The site on this target, an MPN domain-containing protein from Chloroflexota, posed a mixed chemical problem. It consisted mostly of loops, with hydrophobic side chains lying among charged groups and exposed backbone. A binder had to cover the greasy parts while giving the polar groups either a partner or access to water.

Target sequence: MSFQKTISDQILLPIKIQRRLLAELINHSLEDDPNESCGLLLGTGDDADELHRMSNIADKPISRFTMDSDELLKAQEKVNKTKREFVAIYHSHTFTQGYPSKTDIKNAVAVASIATRHVIVSLVEKTRPVVRAFSINGDSVVTELVIETDGEPYRASD

Starting 70-residue minibinder: MRRLEEVDTDDPVDYAAYLLEKARATPSKRPRLMRRILDSFEEILEDPEDFTPAGVRRLAAFIAILIRQG

Folding the sequences together gives this model.
């Protein structure tokens, strides 16, 4: 047993998202800008293998997102059929940073049965989108996740 | 000439709020859509913990465009 499993490296839990999916997430968000984009990352465990775009049917889509329930049911059928699960919910922020808002945290608690991981892309600087990932559990505890892409950690810009 | 009007306030959120108020007073060809958009911005401005300087600048620039387009 190696003593090099160091505690000072307090492992941030990973979410694995290939570069191709990160690019698609950013593209979807840029297409919908200034409305918030939303959707699902499908896969197994913490490993995403497909991005499933959803319509944002919120009344105020510039500042909020709501996934369409019929589209969500179809996505559920798809993961059931392919023996996969929802790895994460994603959405974009158009005018705010990539951390979940108070409203995001409240809504995440309400949908924790769908997924507890959330990926947020901030477009405050459209030429430098910032993608961050979080776990938000049923007690509103927010923990940032490390995005791993193609075997390397994703470096979010400061 | 800058894309945004500058104000003397030290608080960029106050500047964005000023522009929002000006936009509400501006006649619009699509008043229901404009009202919904401006209500969304008001909601965003009510939660200052989510802002960065870049985000506030982007919001102000967007409002200025809306004022210009009428």
């Amino acid at each position: 047993m190696s003593f090099q499993k160091t505690i000072s490296d307090q492992i941030l839990l990973p979410i694995k998202i290939q570069r191709r999916l990160l690019a698609e997430l950013i593209n979807h968000s840029l297409e919908d800008d200034p409305n918030e984009s939303c959707g699902l990352l499908l896969g197994t465990g913490d490993d995403a293998d497909e991005l499933h775009r959803m319509s944002n049917i919120a009344d105020k889509p510039i500042s909020r997102f709501t996934m369409d329930s019929d589209e969500l049911l179809k996505a559920q059928e798809k993961v059931n059929k392919t023996k996969r699960e929802f790895v994460a919910i994603y959405h974009s922020h158009t005018f705010t940073q990539g951390y979940p808002s108070k409203t995001d945290i409240k809504n995440a608690v309400a949908v924790a049965s769908i997924a507890t991981r959330h990926v947020i892309v901030s477009l405050v600087e459209k030429t430098r989108p910032v993608v961050r990932a979080f776990s938000i559990n049923g007690d509103s505890v927010v923990t940032e996740l490390v995005i791993e892409t193609d075997g390397e950690p994703y470096r979010a810009s400061d | 000439m800058r894309r945004l009007e500058e104000v003397d306030t030290d608080d960029p959120v106050d500047y964005a709020a000023y522009l929002l108020e000006k936009a509400r007073a501006t006649p619009s060809k699509r008043p229901r859509l404009m009202r919904r958009i401006l209500d969304s911005f008001e909601e965003i401005l009510e939660d200052p913990e989510d802002f960065t300087p870049a985000g506030v600048r982007r919001l102000a620039a967007f409002i200025a465009i809306l004022i210009r387009q009428g």

The binder faced the site with helix 2, helix 3 and the loop between them. All structures and binding effects described here were computed, and none was measured. Each design was made from the current lead, meaning the best so far, and compared with it.

## Design 1: A25R

The mutation A25R raised predicted affinity. Neither the alanine nor the arginine at this helix 1 position made steady contact with the target, so the contacts did not explain the gain. An indirect effect on the binder's helix or overall charge was possible. This design became the current lead, and R25 was carried forward.

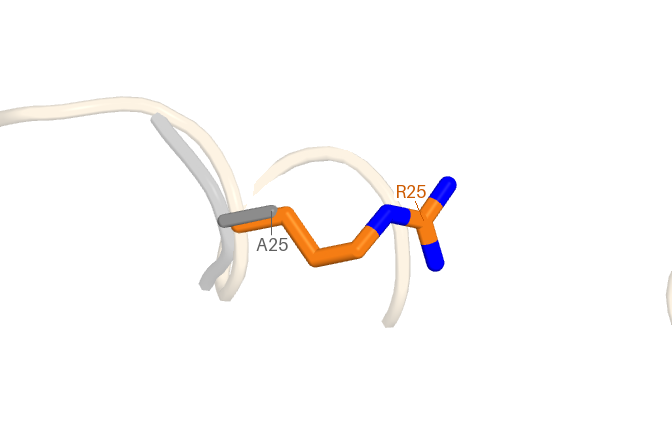
A25R, with the old side chain in gray and the new one in orange; target residues, blue in the close-ups, are too distant to appear here. Only one of the repeated predictions is pictured each time, with dashes for its possible hydrogen bonds; the discussion ignores those that don't recur across predictions.

## Design 2: F62K

With F62K in helix 3, predicted affinity fell sharply. The phenylalanine had rested against target P34 and F95, whereas the lysine variant could not be placed reliably on the target. Proline and phenylalanine offer nonpolar ring surfaces, which a flexible, charged side chain probably covered poorly.

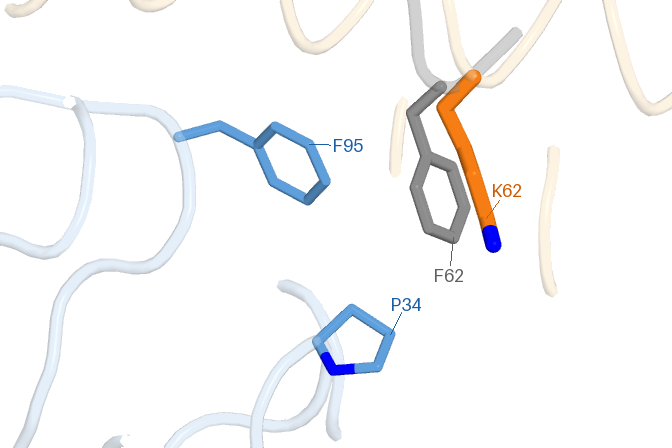
F62K beside target P34 and F95.

## Design 3: D50S

D50S, in the binder's connecting loop, lowered predicted affinity. Serine kept the backbone-to-backbone hydrogen bond with target Q97 and the contact with T96, but lost the aspartate's contact with S101. Elsewhere, binder F51 came away from target T96, and binder R58 lost its hydrogen bond to the backbone of target L123. The shorter side chain may have left the loop less well seated.

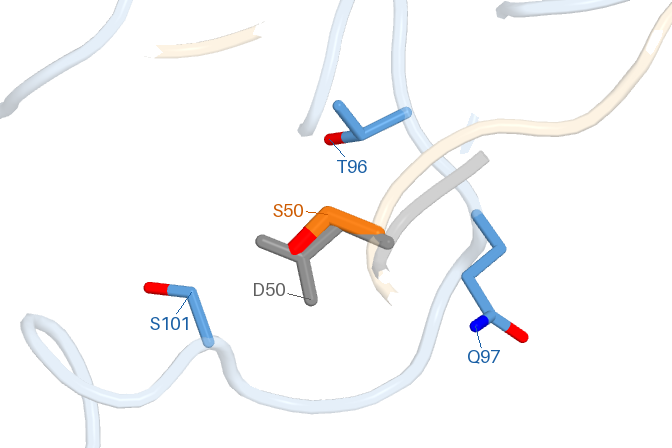
D50S with target T96, Q97 and S101.

## Design 4: S40D

Predicted affinity fell when S40D was introduced into helix 2. The serine had only grazed target K60, I62 and S63. Aspartate pressed against them and formed hydrogen bonds to the I62 and S63 backbone and the S63 side chain, while binder I44 gained contact with target I62.

However, binder F51 again lost target T96, and binder R58 lost its bond to target L123. The new interactions may not have repaid those losses and the cost of stripping water from a carboxylate.

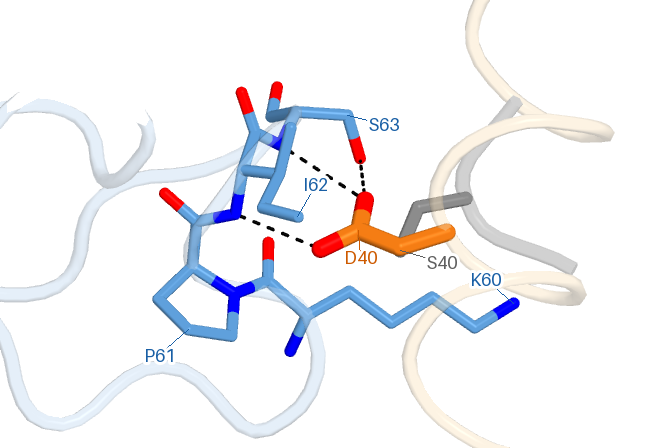
S40D next to target K60, P61, I62 and S63.

## Design 5: R58M

R58M in helix 3 caused a large drop in predicted affinity. The arginine had formed a salt bridge with target D33, hydrogen bonded to the backbone of T94 and L123, and lain against F95, V124 and K126. Methionine removed a like-charge pairing with target K126, yet no dependable binding mode emerged. The likely reason was that it could mimic arginine's hydrocarbon stem but not its polar tip.

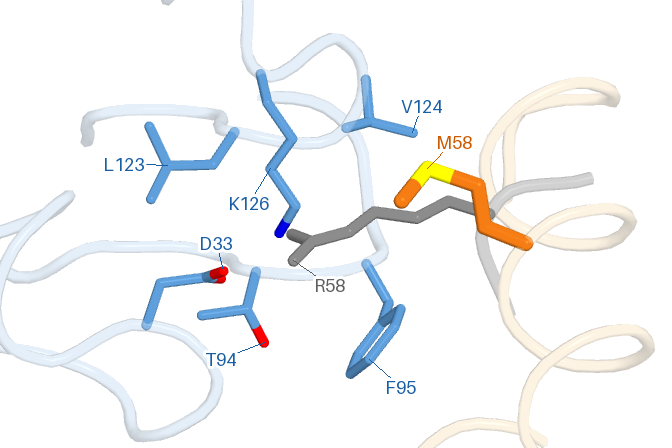
R58M among target D33, T94, F95, L123, V124 and K126.

## Design 6: R58Q

R58Q put a polar amide at the same position, and predicted affinity fell steeply. The binder's placement became uncertain. Glutamine can donate hydrogen bonds, but it is neutral and shorter than arginine, so it could not replace the salt bridge to target D33 and probably struggled to reach the same backbone groups.

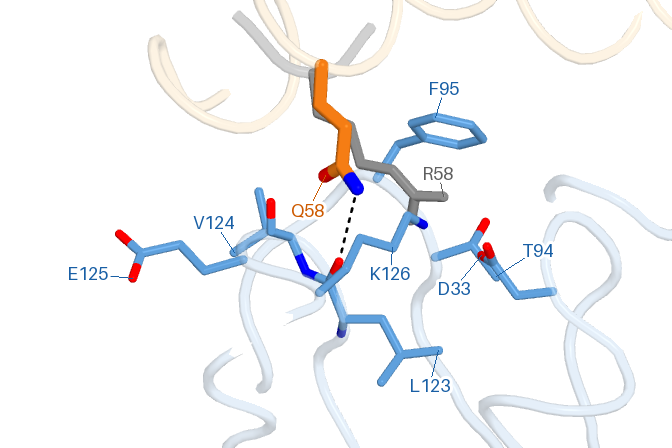
R58Q surrounded by target D33, T94, F95 and L123 through K126.

## Design 7: I44T, E49D and G55V

Combining I44T in helix 2, E49D in the loop and G55V in helix 3 greatly reduced predicted affinity. In the current lead, I44 sat against target S63, E49 lightly touched target Q97 and K102, and G55 skimmed target F95 and V124. The variant gave no trustworthy complex. Valine might have crowded a close approach, or threonine weakened the packing, but the three effects could not be separated.

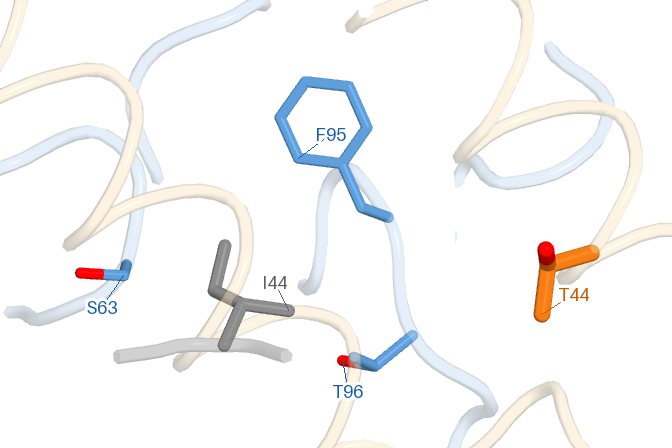
I44T near target S63, F95 and T96, with the variant overlaid on the earlier design's pose.

## Design 8: F62Q

Predicted affinity was far lower with F62Q. The model no longer settled on a clear arrangement once the ring facing target P34 and F95 was gone. Because neutral glutamine fared badly, as lysine had, the loss of a broad hydrophobic surface seemed a better explanation than charge alone.

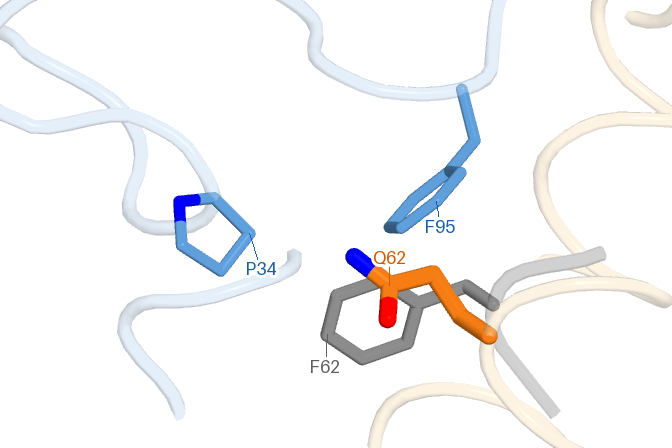
F62Q alongside target P34 and F95.

## Design 9: S40Y

The mutation S40Y sent predicted affinity down sharply. Serine had made only glancing contact with target K60, I62 and S63, and with tyrosine the binder had no well-defined position. Taken with S40D, this suggested that helix 2 passed too close to this target loop to accept a larger side chain without shifting.

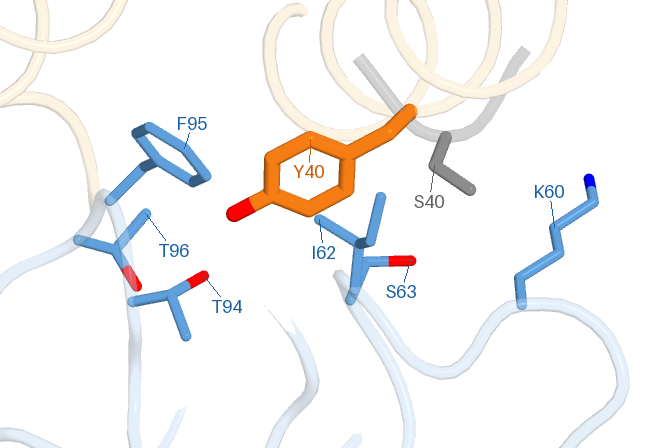
S40Y with target K60, I62, S63, T94, F95 and T96.

## Design 10: F51D

A large loss of predicted affinity followed F51D in the connecting loop. The phenylalanine had leaned on target T96, while the variant's contacts were too uncertain to read. Aspartate removed nonpolar bulk and added another negative charge beside binder E49 and D50, either of which could have upset the loop's shape.

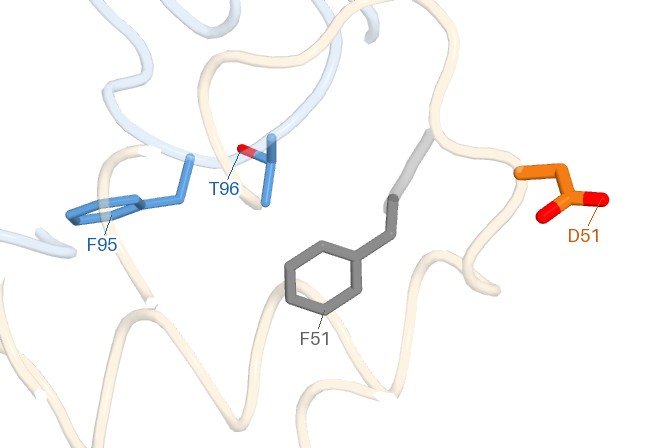
F51D near target F95 and T96, superimposed on the earlier design's pose.

## Design 11: D50N, T52Y and R58I

The loop mutations D50N and T52Y came with R58I, and predicted affinity dropped heavily. Binder D50 had contacted target T96, Q97 and S101, binder T52 had met target Q97, and R58 had paired with target D33. No reliable bound structure remained. Given designs 5 and 6, losing the arginine could have been enough, so little could be concluded about the loop mutations.

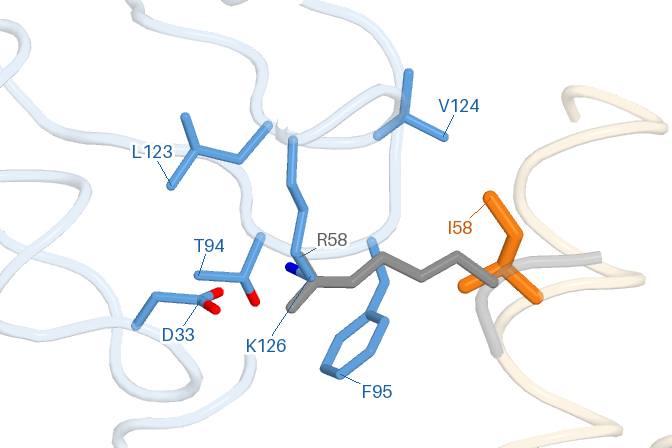
R58I amid target D33, T94, F95, L123, V124 and K126.

## Design 12: F41S

F41S in helix 2 cut predicted affinity by a wide margin. The phenylalanine had spanned target I62 and F95, linking hydrophobic residues from separate loops, and the serine variant could not be docked with confidence. A small hydroxyl side chain presumably left a gap where the ring had covered both.

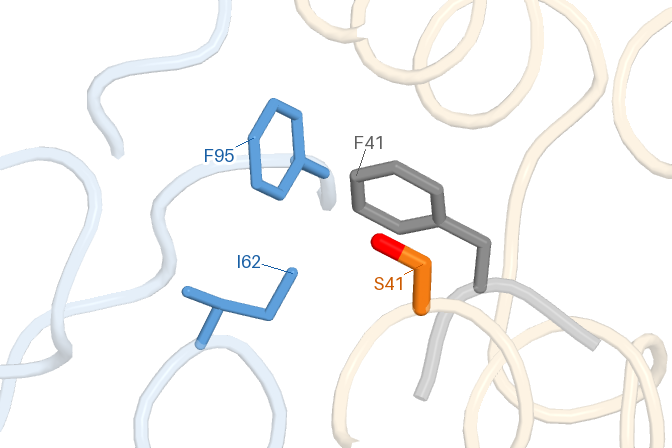
F41S with target I62 and F95.

## Design 13: V56A

With V56A in helix 3, predicted affinity rose sharply. Valine had made no consistent target contact, and alanine only brushed target F95. Elsewhere, binder D47 gained a salt bridge with target K102, while binder T52 loosened from target Q97.

The alanine's own contact seemed too slight to explain the gain. Alanine suits a helix better than beta-branched valine does, and its smaller size may also have let helix 3 and the loop settle differently. This design became the current lead, carrying A25R and V56A.

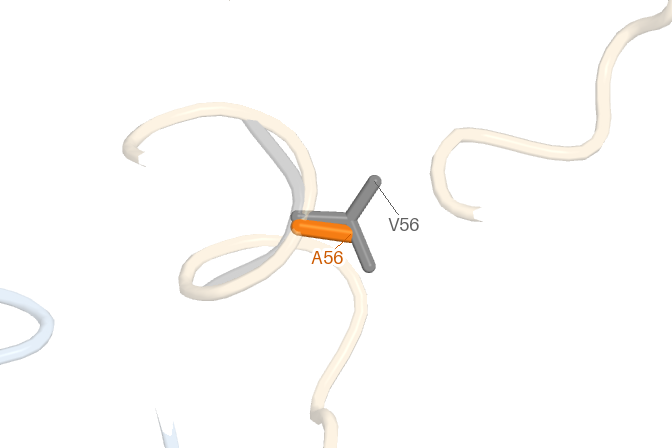
V56A, with no target residue near enough to be drawn.

## Design 14: R58L

Made on the new lead, R58L lowered predicted affinity drastically. The arginine had still held target D33 and the backbone of T94 and L123, and without it the binding geometry was unresolved. Leucine could in principle pack against target F95 and V124, but like methionine it had no means of making those polar bonds, which was the probable cause.

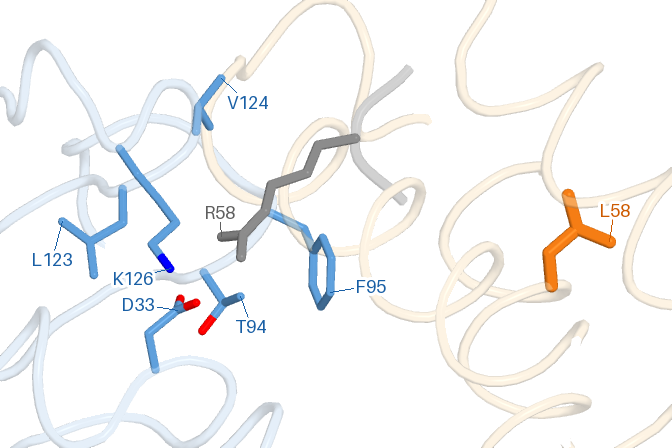
R58L laid onto the earlier design's pose, with target D33, T94, F95, L123, V124 and K126.

## Design 15: S40V, T52Y and R58V

Predicted affinity fell far below the current lead's with S40V, T52Y and R58V together. Beforehand, S40 had been in marginal contact with target K60 and S63, and T52 with target Q97 and V124, while R58 had its full polar network. The variant yielded no convincing complex. Arginine loss was again the main suspect, although the other mutations may have contributed.

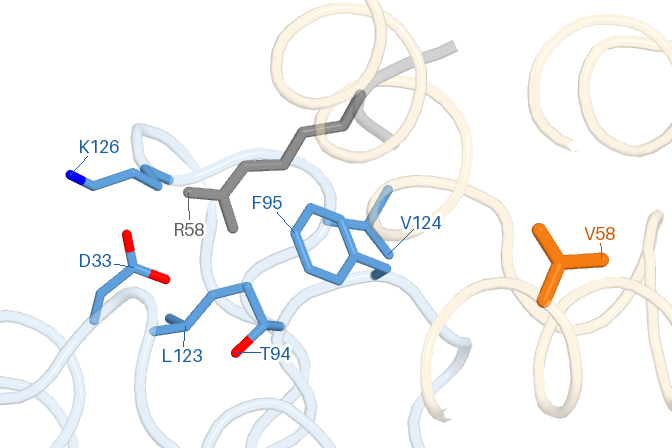
R58V overlaid on the earlier design's pose, among target D33, T94, F95, L123, V124 and K126.

## Design 16: D47H, F51M and L59M

The loop mutations D47H and F51M came with L59M in helix 3, and predicted affinity rose. H47 gave up the salt bridge to target K102 and found no steady partner. M51 only grazed target F95, where F51 had packed against both F95 and T96. M59 lay against target F95 as leucine had.

The gains appeared elsewhere: binder E43 hydrogen bonded to target S63, binder D50 met target S101, and binder A54 met target V124. The flexible methionines may have allowed a better overall fit, but no single mutation could be credited. All three were carried into the current lead.

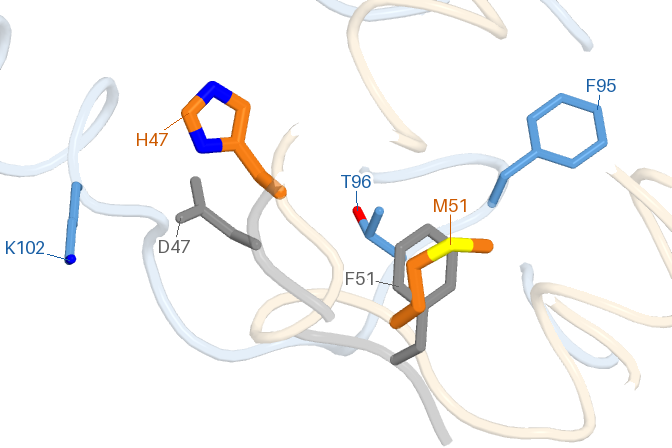
F51M and D47H with target F95, T96 and K102.

## Design 17: E43R, D50N and F62R

Together, E43R, D50N and F62R produced a steep fall in predicted affinity. E43 in helix 2 had formed salt bridges with target K60 and R64 and a hydrogen bond with S63. D50 had held the loop against target T96, Q97 and S101, and F62 had covered target P34 and F95.

The variant could not be positioned with any certainty. Charge reversal beside a basic patch and loss of the aromatic ring were both plausible causes, though none of these mutations was tested alone.

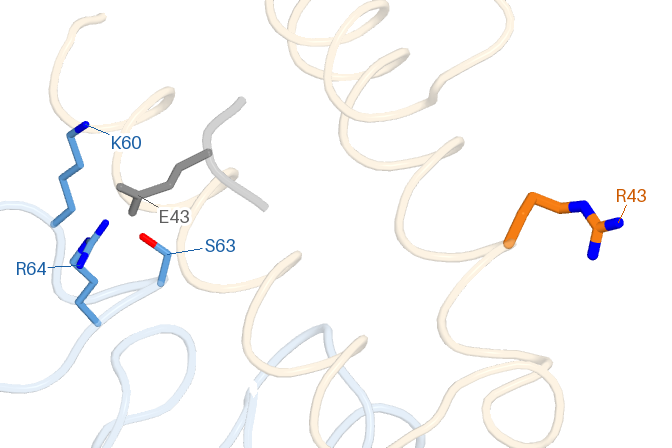
E43R facing target K60, S63 and R64, with the variant placed on the earlier design's pose.

## What the predictions favored

Design 16 was the best overall. It carried A25R, D47H, F51M, V56A and L59M, and its predicted affinity was far above that of the start, with a confidently modelled interface.

Final sequence: MRRLEEVDTDDPVDYAAYLLEKARRTPSKRPRLMRRILDSFEEILEHPEDMTPAGARRMAAFIAILIRQG

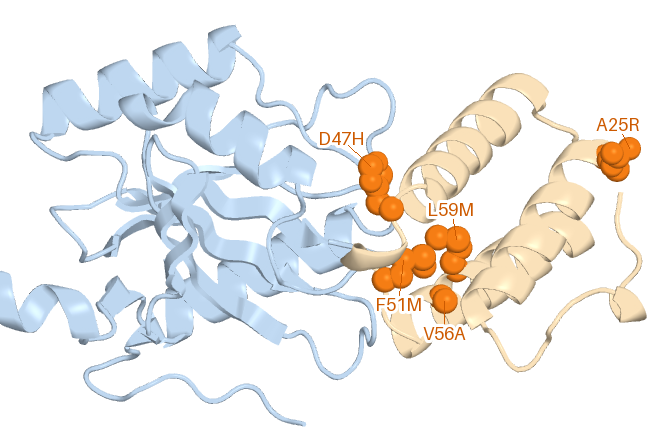
The whole final complex, with the target in pale blue, the binder in pale orange and side chains that differ from the start as orange spheres.

The predictions favored a hydrophobic cluster around target F95, supplied by binder F41, M59 and F62, with F41 also reaching target I62 and F62 reaching target P34. Beside it, they favored arginine at binder position 58, long enough to pack on the target while bonding to its D33 and nearby backbone. At the edges, the best design kept acidic E43 opposite target K60 and R64, and D50 against target T96 and S101, with a backbone bond to Q97.

Small residues were preferred at binder positions 40 and 56, serine and alanine respectively. Position 51 accommodated phenylalanine or, alongside other mutations, methionine, and R25 helped without steady target contact. The changes to avoid were polar replacements for F41 or F62, aspartate at 51, serine at 50, larger side chains at 40, and every tested substitute for R58.